The target is an HNH domain-containing protein from an unclassified Geomicrobium: MSTCELCGRHPVKCTTHHLLPKVEGGTFGETANLCIPCHKQIHALYTNQEIAARLTTIRALKEDAKLRSFIRWIRKQSPNTIPRTKKSNERRKKER

The starting binder is an antibody Fv, numbered sequentially along each chain: VH: EVKLLESGPGLVAPSESLSITCTISGFSISKHNVSWIRQPPGKGLEWLGVIFKDGETKFNSLFKSRLSITRDNSKSQVFLEMDSLQTDDTAMYYCAKIGTNSAMDYWGQGTSVTVSS VL: EIVMTQSPKFMSTSIGDRVNITCKATQNVKKVVTWYQQKPGQSPQALIFLATRHFTGVPARFTGSGSGTDFTLTINNVKSEDLADYFCLQAYGEEMTFGSGTKLEIK

Backbone model:
Amino acid sequence: MSTCELCGRHPVKCTTHHLLPKVEGGTFGETANLCIPCHKQIHALYTNQEIAARLTTIRALKEDAKLRSFIRWIRKQSPNTIPRTKKSNERRKKER
Amino acid sequence: EVKLLESGPGLVAPSESLSITCTISGFSISKHNVSWIRQPPGKGLEWLGVIFKDGETKFNSLFKSRLSITRDNSKSQVFLEMDSLQTDDTAMYYCAKIGTNSAMDYWGQGTSVTVSS
Amino acid sequence: EIVMTQSPKFMSTSIGDRVNITCKATQNVKKVVTWYQQKPGQSPQALIFLATRHFTGVPARFTGSGSGTDFTLTINNVKSEDLADYFCLQAYGEEMTFGSGTKLEIK
Repeated sequence: MSTCELCGRHPVKCTTHHLLPKVEGGTFGETANLCIPCHKQIHALYTNQEIAARLTTIRALKEDAKLRSFIRWIRKQSPNTIPRTKKSNERRKKER
Repeated sequence: EVKLLESGPGLVAPSESLSITCTISGFSISKHNVSWIRQPPGKGLEWLGVIFKDGETKFNSLFKSRLSITRDNSKSQVFLEMDSLQTDDTAMYYCAKIGTNSAMDYWGQGTSVTVSS
Repeated sequence: EIVMTQSPKFMSTSIGDRVNITCKATQNVKKVVTWYQQKPGQSPQALIFLATRHFTGVPARFTGSGSGTDFTLTINNVKSEDLADYFCLQAYGEEMTFGSGTKLEIK
């Protein structure tokens, strides 16, 4: 159990997020510990290519309008809350 | 300002062990990955290994049996140890910070190690 | 192990020339190639990451191209300060590997 580097909730179970996705070249690069909802939300909203282009820092993730709204909401939830996530329509188009 | 500074023994006898300290300022080794690289005189660069921010390590398979990378977060130091040195282990040894793009973006100035009797 | 075969090993050029330095990977490394410059007596410095992107402060006359297995560093309008060794690095695989290096000399 640790602190989520994106939403700040504590204590929560975290998973490792490569700030530059491995498939985009981040295997040896920097990581962040993110709670399961934050980690899933990033990939629900954005493809690996979009993350690689502009969302490779915690600051950039926090400043993103869609993620900022999610962070504000998840911060109010109990540490045990794991909401359902869906890929955005935008992301689904780009995965085709 | 990001700085890395290698400190080693200079001269090592064959079959002995090497220990090099990388002293770091300007970033936290608990939040960033540090890599070791060497360069034999007049030759190219050889990647040795990495210590990740979580303390896990990965090594070049050619050297894996002889290498150890450890750290002391409170002193902001990363350590390279290599066993059973031979004369072809003579090289400049570098530590470097790995950025998000898996590149070594900040390098120390290096420390020269000569393996000779 | 992914081997990076770098050529040429040595190149002598004149100020104002264009030079190409190539790296060929034994396996597909996508675009995960970094180019380094090492001037005499100095540590390496990063020029290009992800095959084509500039590190901050790198002159525009340095360009990178390629993907997959074939990569090129191009130096346009060579200047005297470009006297250096140049290395490619792949970081897509399980281990990082450097190319063998190219020594660039100015006539």

The site centres on a target loop running from G25 to E30, where glycines leave the backbone accessible around the aromatic F28 and acidic E30. Target E5, L19, L20, V23 and T31 lie nearby. The starting antibody surrounds target F28 with heavy-chain W47, V50, F52, K58 and I98 and light-chain M96. All structures and outcomes here come from computation, with no experimental measurement. The starting design is the current lead until a mutant beats it.

How does binding respond to heavy-chain K53R/S102K with light-chain V32Q? It is predicted to suffer. Heavy-chain R53 adds a salt bridge to target E5, and light-chain Q32 trades a packing contact with target G25 for a backbone hydrogen bond. However, heavy-chain S102 in CDR-H3 hydrogen-bonded to the backbone of both target G25 and G29, and lysine keeps only the first bond. That loss may outweigh the gains.

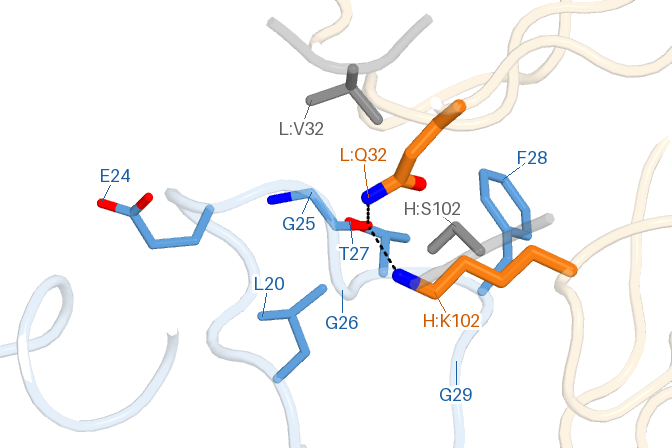
Heavy-chain S102K and light-chain V32Q beside target G25 to G29, with old side chains gray, new ones orange and target residues blue. Each close-up shows one of several predicted models, with close polar atoms joined by dashes; the discussion ignores those that don't recur across predictions.

Does heavy-chain T100E with light-chain V32N make the association less stable? No, predicted stability is about the same. Heavy-chain 100 gives up packing against target L19 and E30 and meets target T57 instead, while light-chain N32 hydrogen-bonds to the backbone of target G25. The changes may offset each other, and neither is kept.

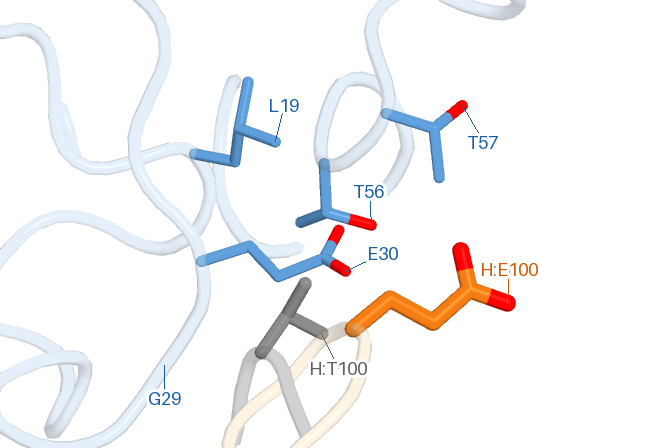
Heavy-chain T100E with target L19, E30 and T57.

Would heavy-chain H32Q/G99Y hold the target more firmly than the current lead does? No, less firmly, according to the model. Heavy-chain H32 in CDR-H1 both touched and hydrogen-bonded to target E30, which glutamine only grazes. Tyrosine at heavy-chain 99 adds bulk without a substantial new contact, so nothing appears to repay the loss.

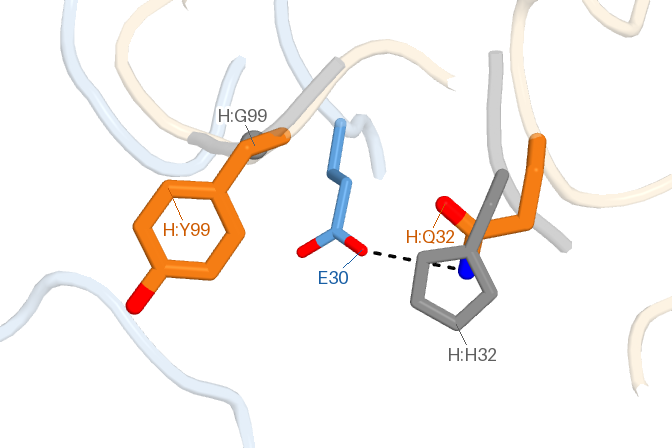
Heavy-chain H32Q and G99Y near target E30.

What happens to binding with heavy-chain H32T/N101D/S102Y? The prediction is weaker binding. Heavy-chain T32 loses target E30, and D101 loses a faint contact with target L20. Heavy-chain Y102 reaches target L20 but abandons the serine's backbone bonds to target G25 and G29. New contacts with target V23 and T27 elsewhere do not seem to compensate.

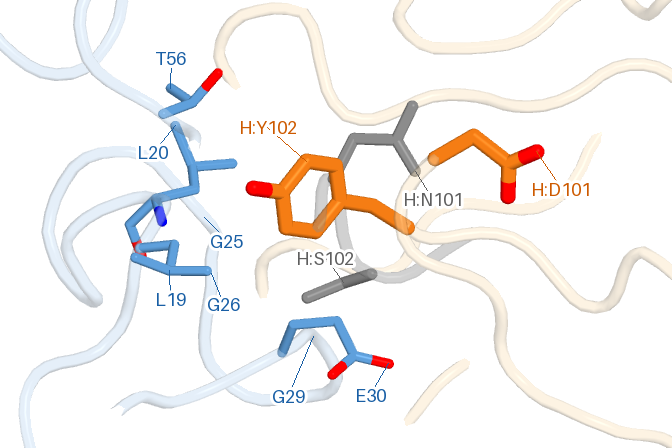
Heavy-chain S102Y and N101D with target L20, G25 and G29.

Does heavy-chain F52W/K53R destabilise the complex? No, it is predicted to become more stable. In CDR-H2, tryptophan preserves the packing against target F28, and its ring NH offers a donor for a new bond to the target T27 backbone. Arginine keeps the backbone bond to target T31 and reaches target E5. Either edit could be responsible, though the arginine's earlier failure now looks more likely due to its companions. This mutant becomes the current lead.

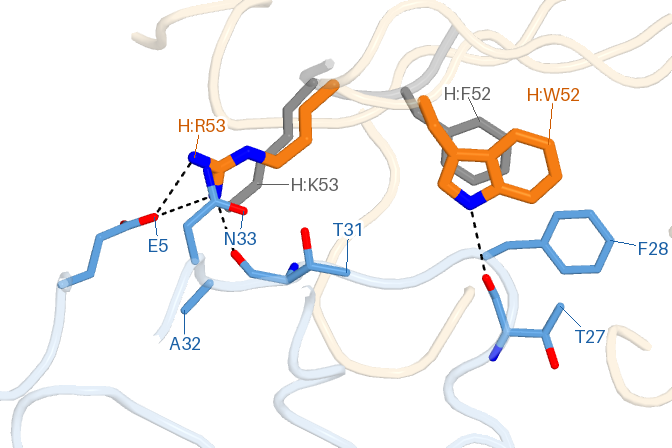
Heavy-chain F52W and K53R with target E5, T27, F28 and T31.

Is the target held more firmly after heavy-chain N33Y with light-chain R53L? No, the predicted grip is far weaker. The small amide of heavy-chain N33 hydrogen-bonded to the backbone of target F28 and G29, whereas tyrosine merely rests against them. Heavy-chain H32, W47 and W52 also lose contacts, suggesting that the ring shifts the fit despite new salt bridges elsewhere. Light-chain R53 only brushed target A52, making it the less likely cause.

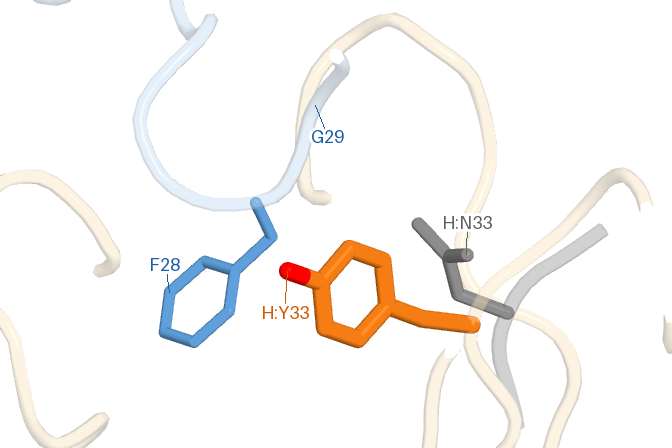
Heavy-chain N33Y beside target F28 and G29, with the old binder laid onto the new pose.

How does heavy-chain R53V/K97R/G99D affect binding? It impairs predicted binding. Valine cannot make the arginine's bonds to target E5 and T31. Heavy-chain R97 keeps its charge but loses the lysine's salt bridge to target E30, so geometry seems to matter too. Heavy-chain D99 gains a backbone bond to target E30 and heavy-chain K31 picks up target E5, apparently too little in return.

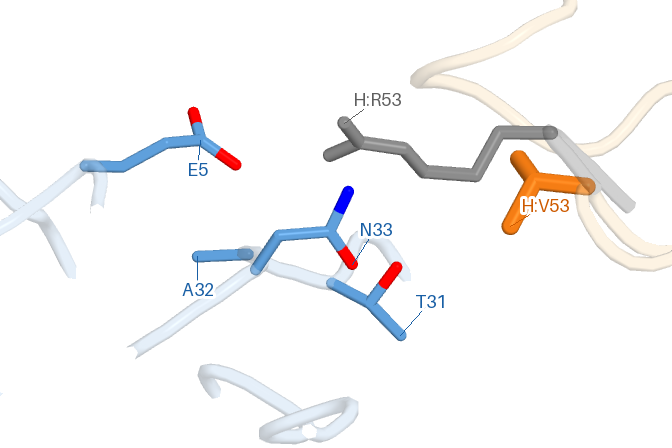
Heavy-chain R53V with target E5 and T31.

Is the association less stable with heavy-chain V50W/T100P/S102R? Yes, far less in the prediction, and no reliable bound arrangement emerges. In the current lead, heavy-chain V50 sits against target F28, T100 contacts target L19, L20 and E30, and S102 bonds to the backbone of target G25, F28 and G29. Two much larger side chains could crowd this loop, but there are no trustworthy new contacts to confirm it.

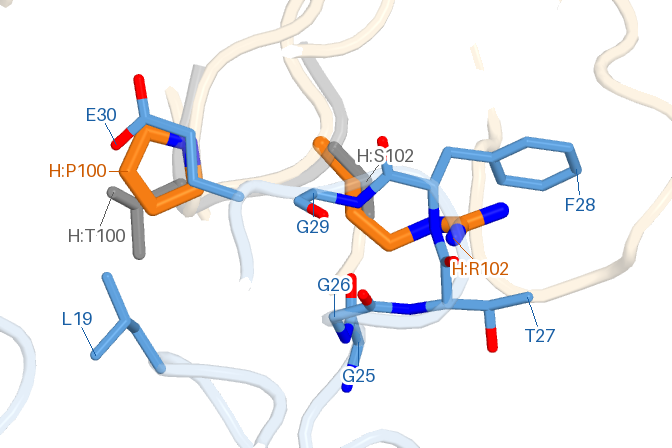
Heavy-chain S102R and T100P near target L19 and G25 to E30, with the mutant laid onto the earlier design's pose.

Might heavy-chain R53Q/S102N with light-chain K30M tighten the grip? No, the modelled grip is far looser. Heavy-chain Q53 still bonds to target T31 but has no charge for target E5. Heavy-chain N102 retains the bonds to target G25 and G29 while losing target F28, and light-chain M30 drops a bond to the target V23 backbone. These losses probably add up.

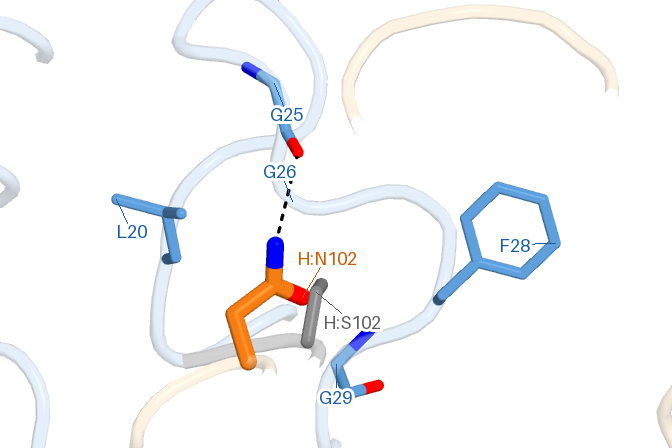
Heavy-chain S102N with target G25, G26, F28 and G29, the old binder laid onto the new pose.

What does heavy-chain T100I/A103E with light-chain M96I do to binding? It improves predicted binding. Heavy-chain I100 gives up the threonine's hydrogen bond to target E30 but lies against that residue and target L19, a natural partner for a hydrophobic side chain. Heavy-chain N101 now settles against target L20. Light-chain I96 touches target F28 as methionine did, and heavy-chain 103 has no lasting target contact either way. Better packing is a plausible explanation, though no edit is isolated. All three enter the current lead.

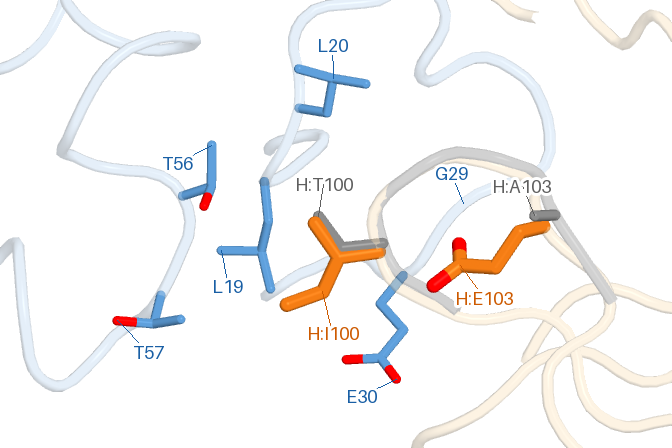
Heavy-chain T100I and A103E with target L19, L20 and E30.

Does heavy-chain R53L/I100P with light-chain Y92S make the complex less stable? Yes, computed stability falls. Leucine forfeits the bonds to target E5 and T31. Proline still meets target L19 and E30 and adds target T57, but heavy-chain N101 leaves target L20 and S102 leaves target F28, perhaps because the loop is reshaped. Light-chain Y92 had only glancing contacts to lose.

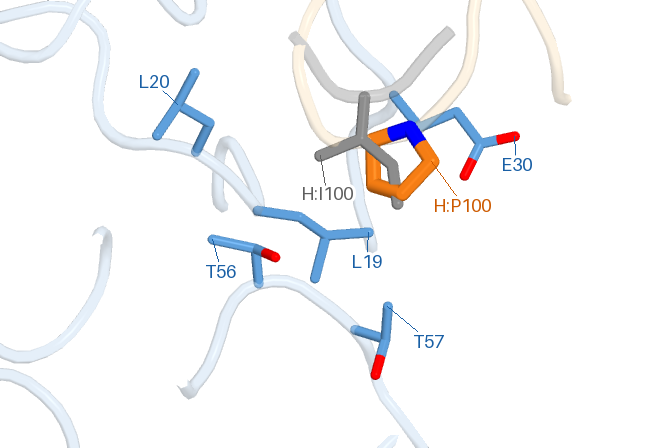
Heavy-chain I100P with target L19, E30 and T57.

Does heavy-chain R53D/S102T with light-chain Y92N bind more firmly than the current lead? No, it is expected to bind far less firmly. Aspartate bonds to target T31 but puts a negative charge where arginine paired with target E5. Threonine adds just a methyl group to serine, yet all the backbone bonds from heavy-chain 102 disappear, suggesting very little spare room. Light-chain 92 stays marginal.

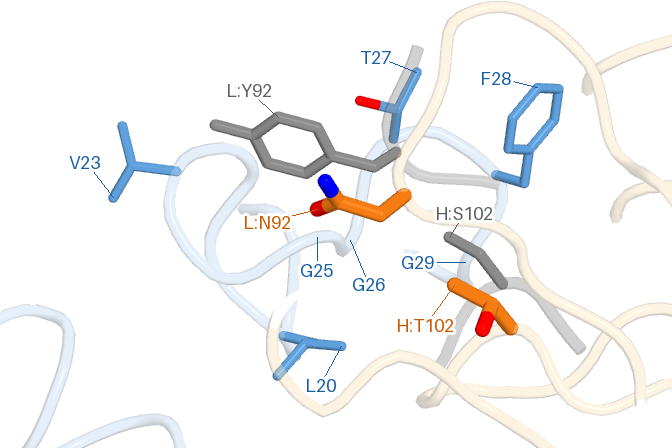
Heavy-chain S102T and light-chain Y92N with target V23 and G25 to G29.

How does binding fare with heavy-chain R53K/G99T/S102M? It is predicted to be greatly impaired, and the model finds no dependable placement. Methionine lacks the serine's hydroxyl, and lysine did not reach target E5 in the starting design. Threonine adds bulk where the current lead's glycine makes a backbone bond with target E30. Any of these could contribute.

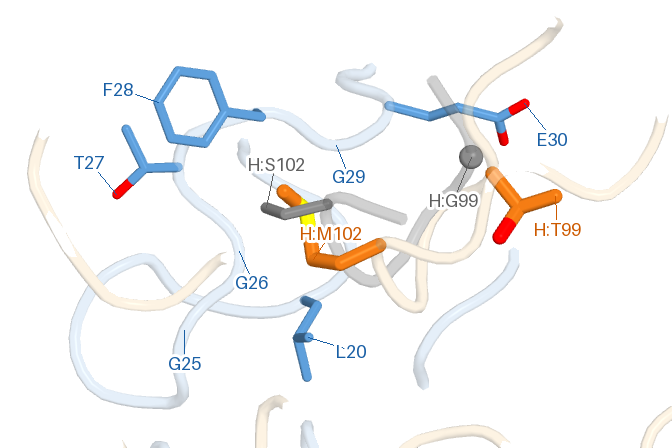
Heavy-chain S102M and G99T with target G25 to E30.

Does heavy-chain H32R/W52F with light-chain E95Q weaken the association? No, the predicted association is more stable. Heavy-chain R32 turns a hydrogen bond with target E30 into a salt bridge with added packing. Heavy-chain F52 gives up the bond to target T27 but keeps target F28, which heavy-chain K58 touches again. Light-chain 95 only skims target F28 before and after. The arginine is the likeliest contributor, though acidic heavy-chain D105 now also lies near target E30. This becomes the current lead.

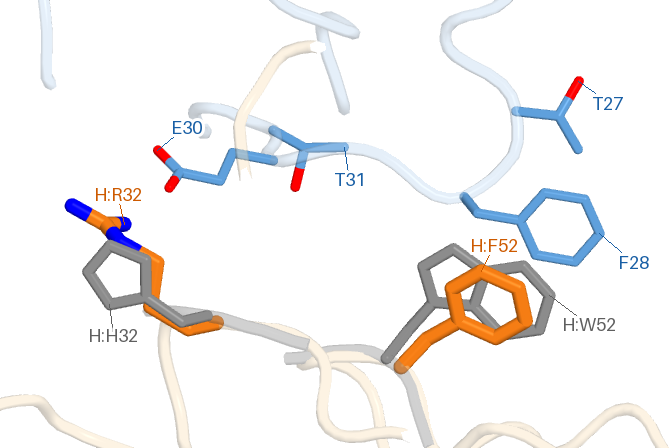
Heavy-chain W52F and H32R with target T27, F28 and E30.

Would heavy-chain V34I/F52W/K58F give a firmer hold? No, the predicted hold is about as firm. Tryptophan restores the bond to target T27, heavy-chain 58 loses target F28, and heavy-chain 34 stays out of contact. A gain and a loss may cancel, and the current lead stands.

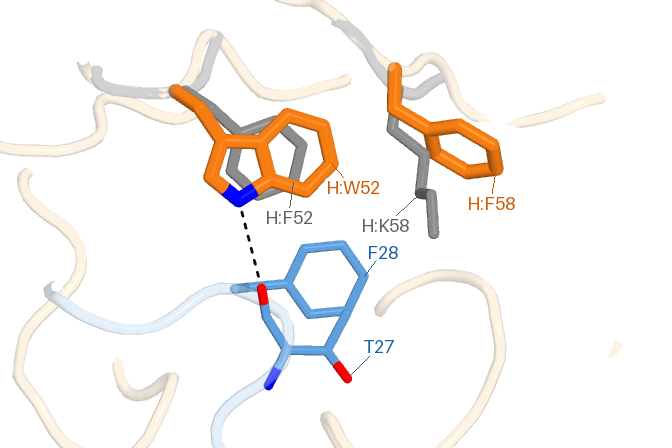
Heavy-chain F52W and K58F with target T27 and F28.

What is the effect of heavy-chain K58F with light-chain E94N? Predicted binding is essentially unchanged, so neither is kept. The new ring only brushes target F28, as light-chain 94 does in either form. The lysine's packing therefore seems dispensable, which suggests that the tryptophan in the previous mutant had little loss to offset and added little itself.

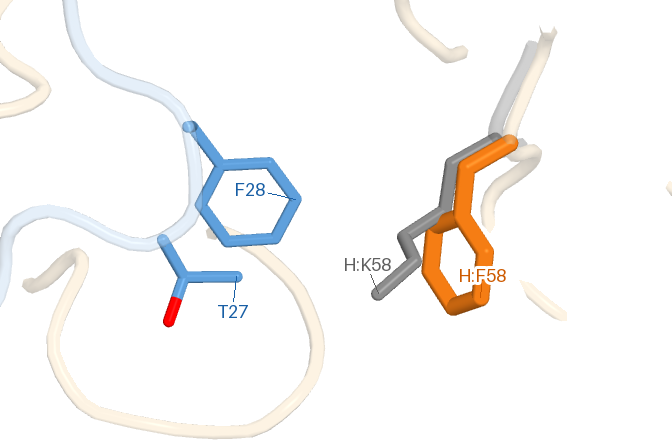
Heavy-chain K58F beside target T27 and F28.

Does light-chain K30L/Y92H make the association less stable? No, modelled stability is about the same, and the current lead stays. Leucine loses the bond to the target V23 backbone, and histidine loses faint contacts with target V23 and G25. This edge of the interface appears to contribute little.

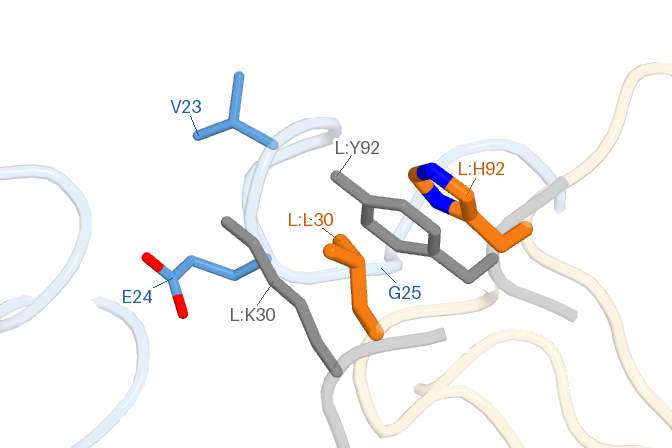
Light-chain K30L and Y92H with target V23, E24 and G25.

The best design carries heavy-chain H32R/K53R/T100I/A103E and light-chain E95Q/M96I, and is predicted to bind far better than the start, with a confidently modelled interface: VH: EVKLLESGPGLVAPSESLSITCTISGFSISKRNVSWIRQPPGKGLEWLGVIFRDGETKFNSLFKSRLSITRDNSKSQVFLEMDSLQTDDTAMYYCAKIGINSEMDYWGQGTSVTVSS VL: EIVMTQSPKFMSTSIGDRVNITCKATQNVKKVVTWYQQKPGQSPQALIFLATRHFTGVPARFTGSGSGTDFTLTINNVKSEDLADYFCLQAYGEQITFGSGTKLEIK

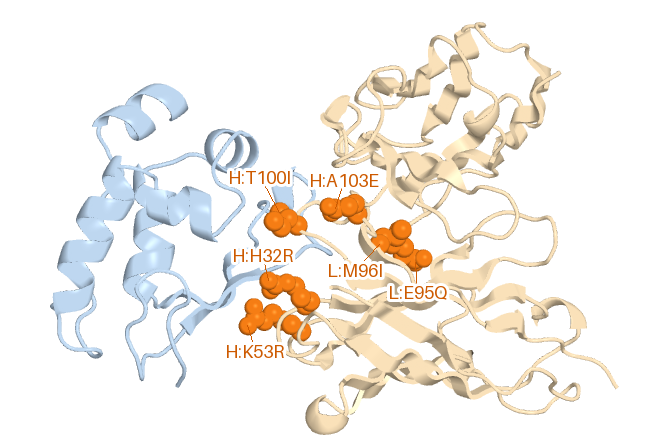
The final complex, with the target pale blue, the binder pale orange and side chains that differ from the start as orange spheres.

The predictions favor a binder that encloses target F28, hydrogen-bonds to the backbone around it and meets the nearby acids with positive charge. Heavy-chain W47, V50, I98 and an aromatic at 52, together with light-chain I96, supply the hydrophobic enclosure. Small polar heavy-chain N33 and S102 bind the loop backbone, with glycine at 99 alongside. Heavy-chain R32 and K97 pair with target E30, R53 pairs with target E5, and I100 covers target L19.

Because edits came in groups, the warnings rest on patterns. Every mutant that replaced heavy-chain N33, G99 or S102, or removed R53, was predicted to bind worse, so avoid bulk against the target loop and keep the long positive reach to target E5. Heavy-chain 58 and light-chain 30, 92 and 94 look more forgiving, though none offered a predicted gain.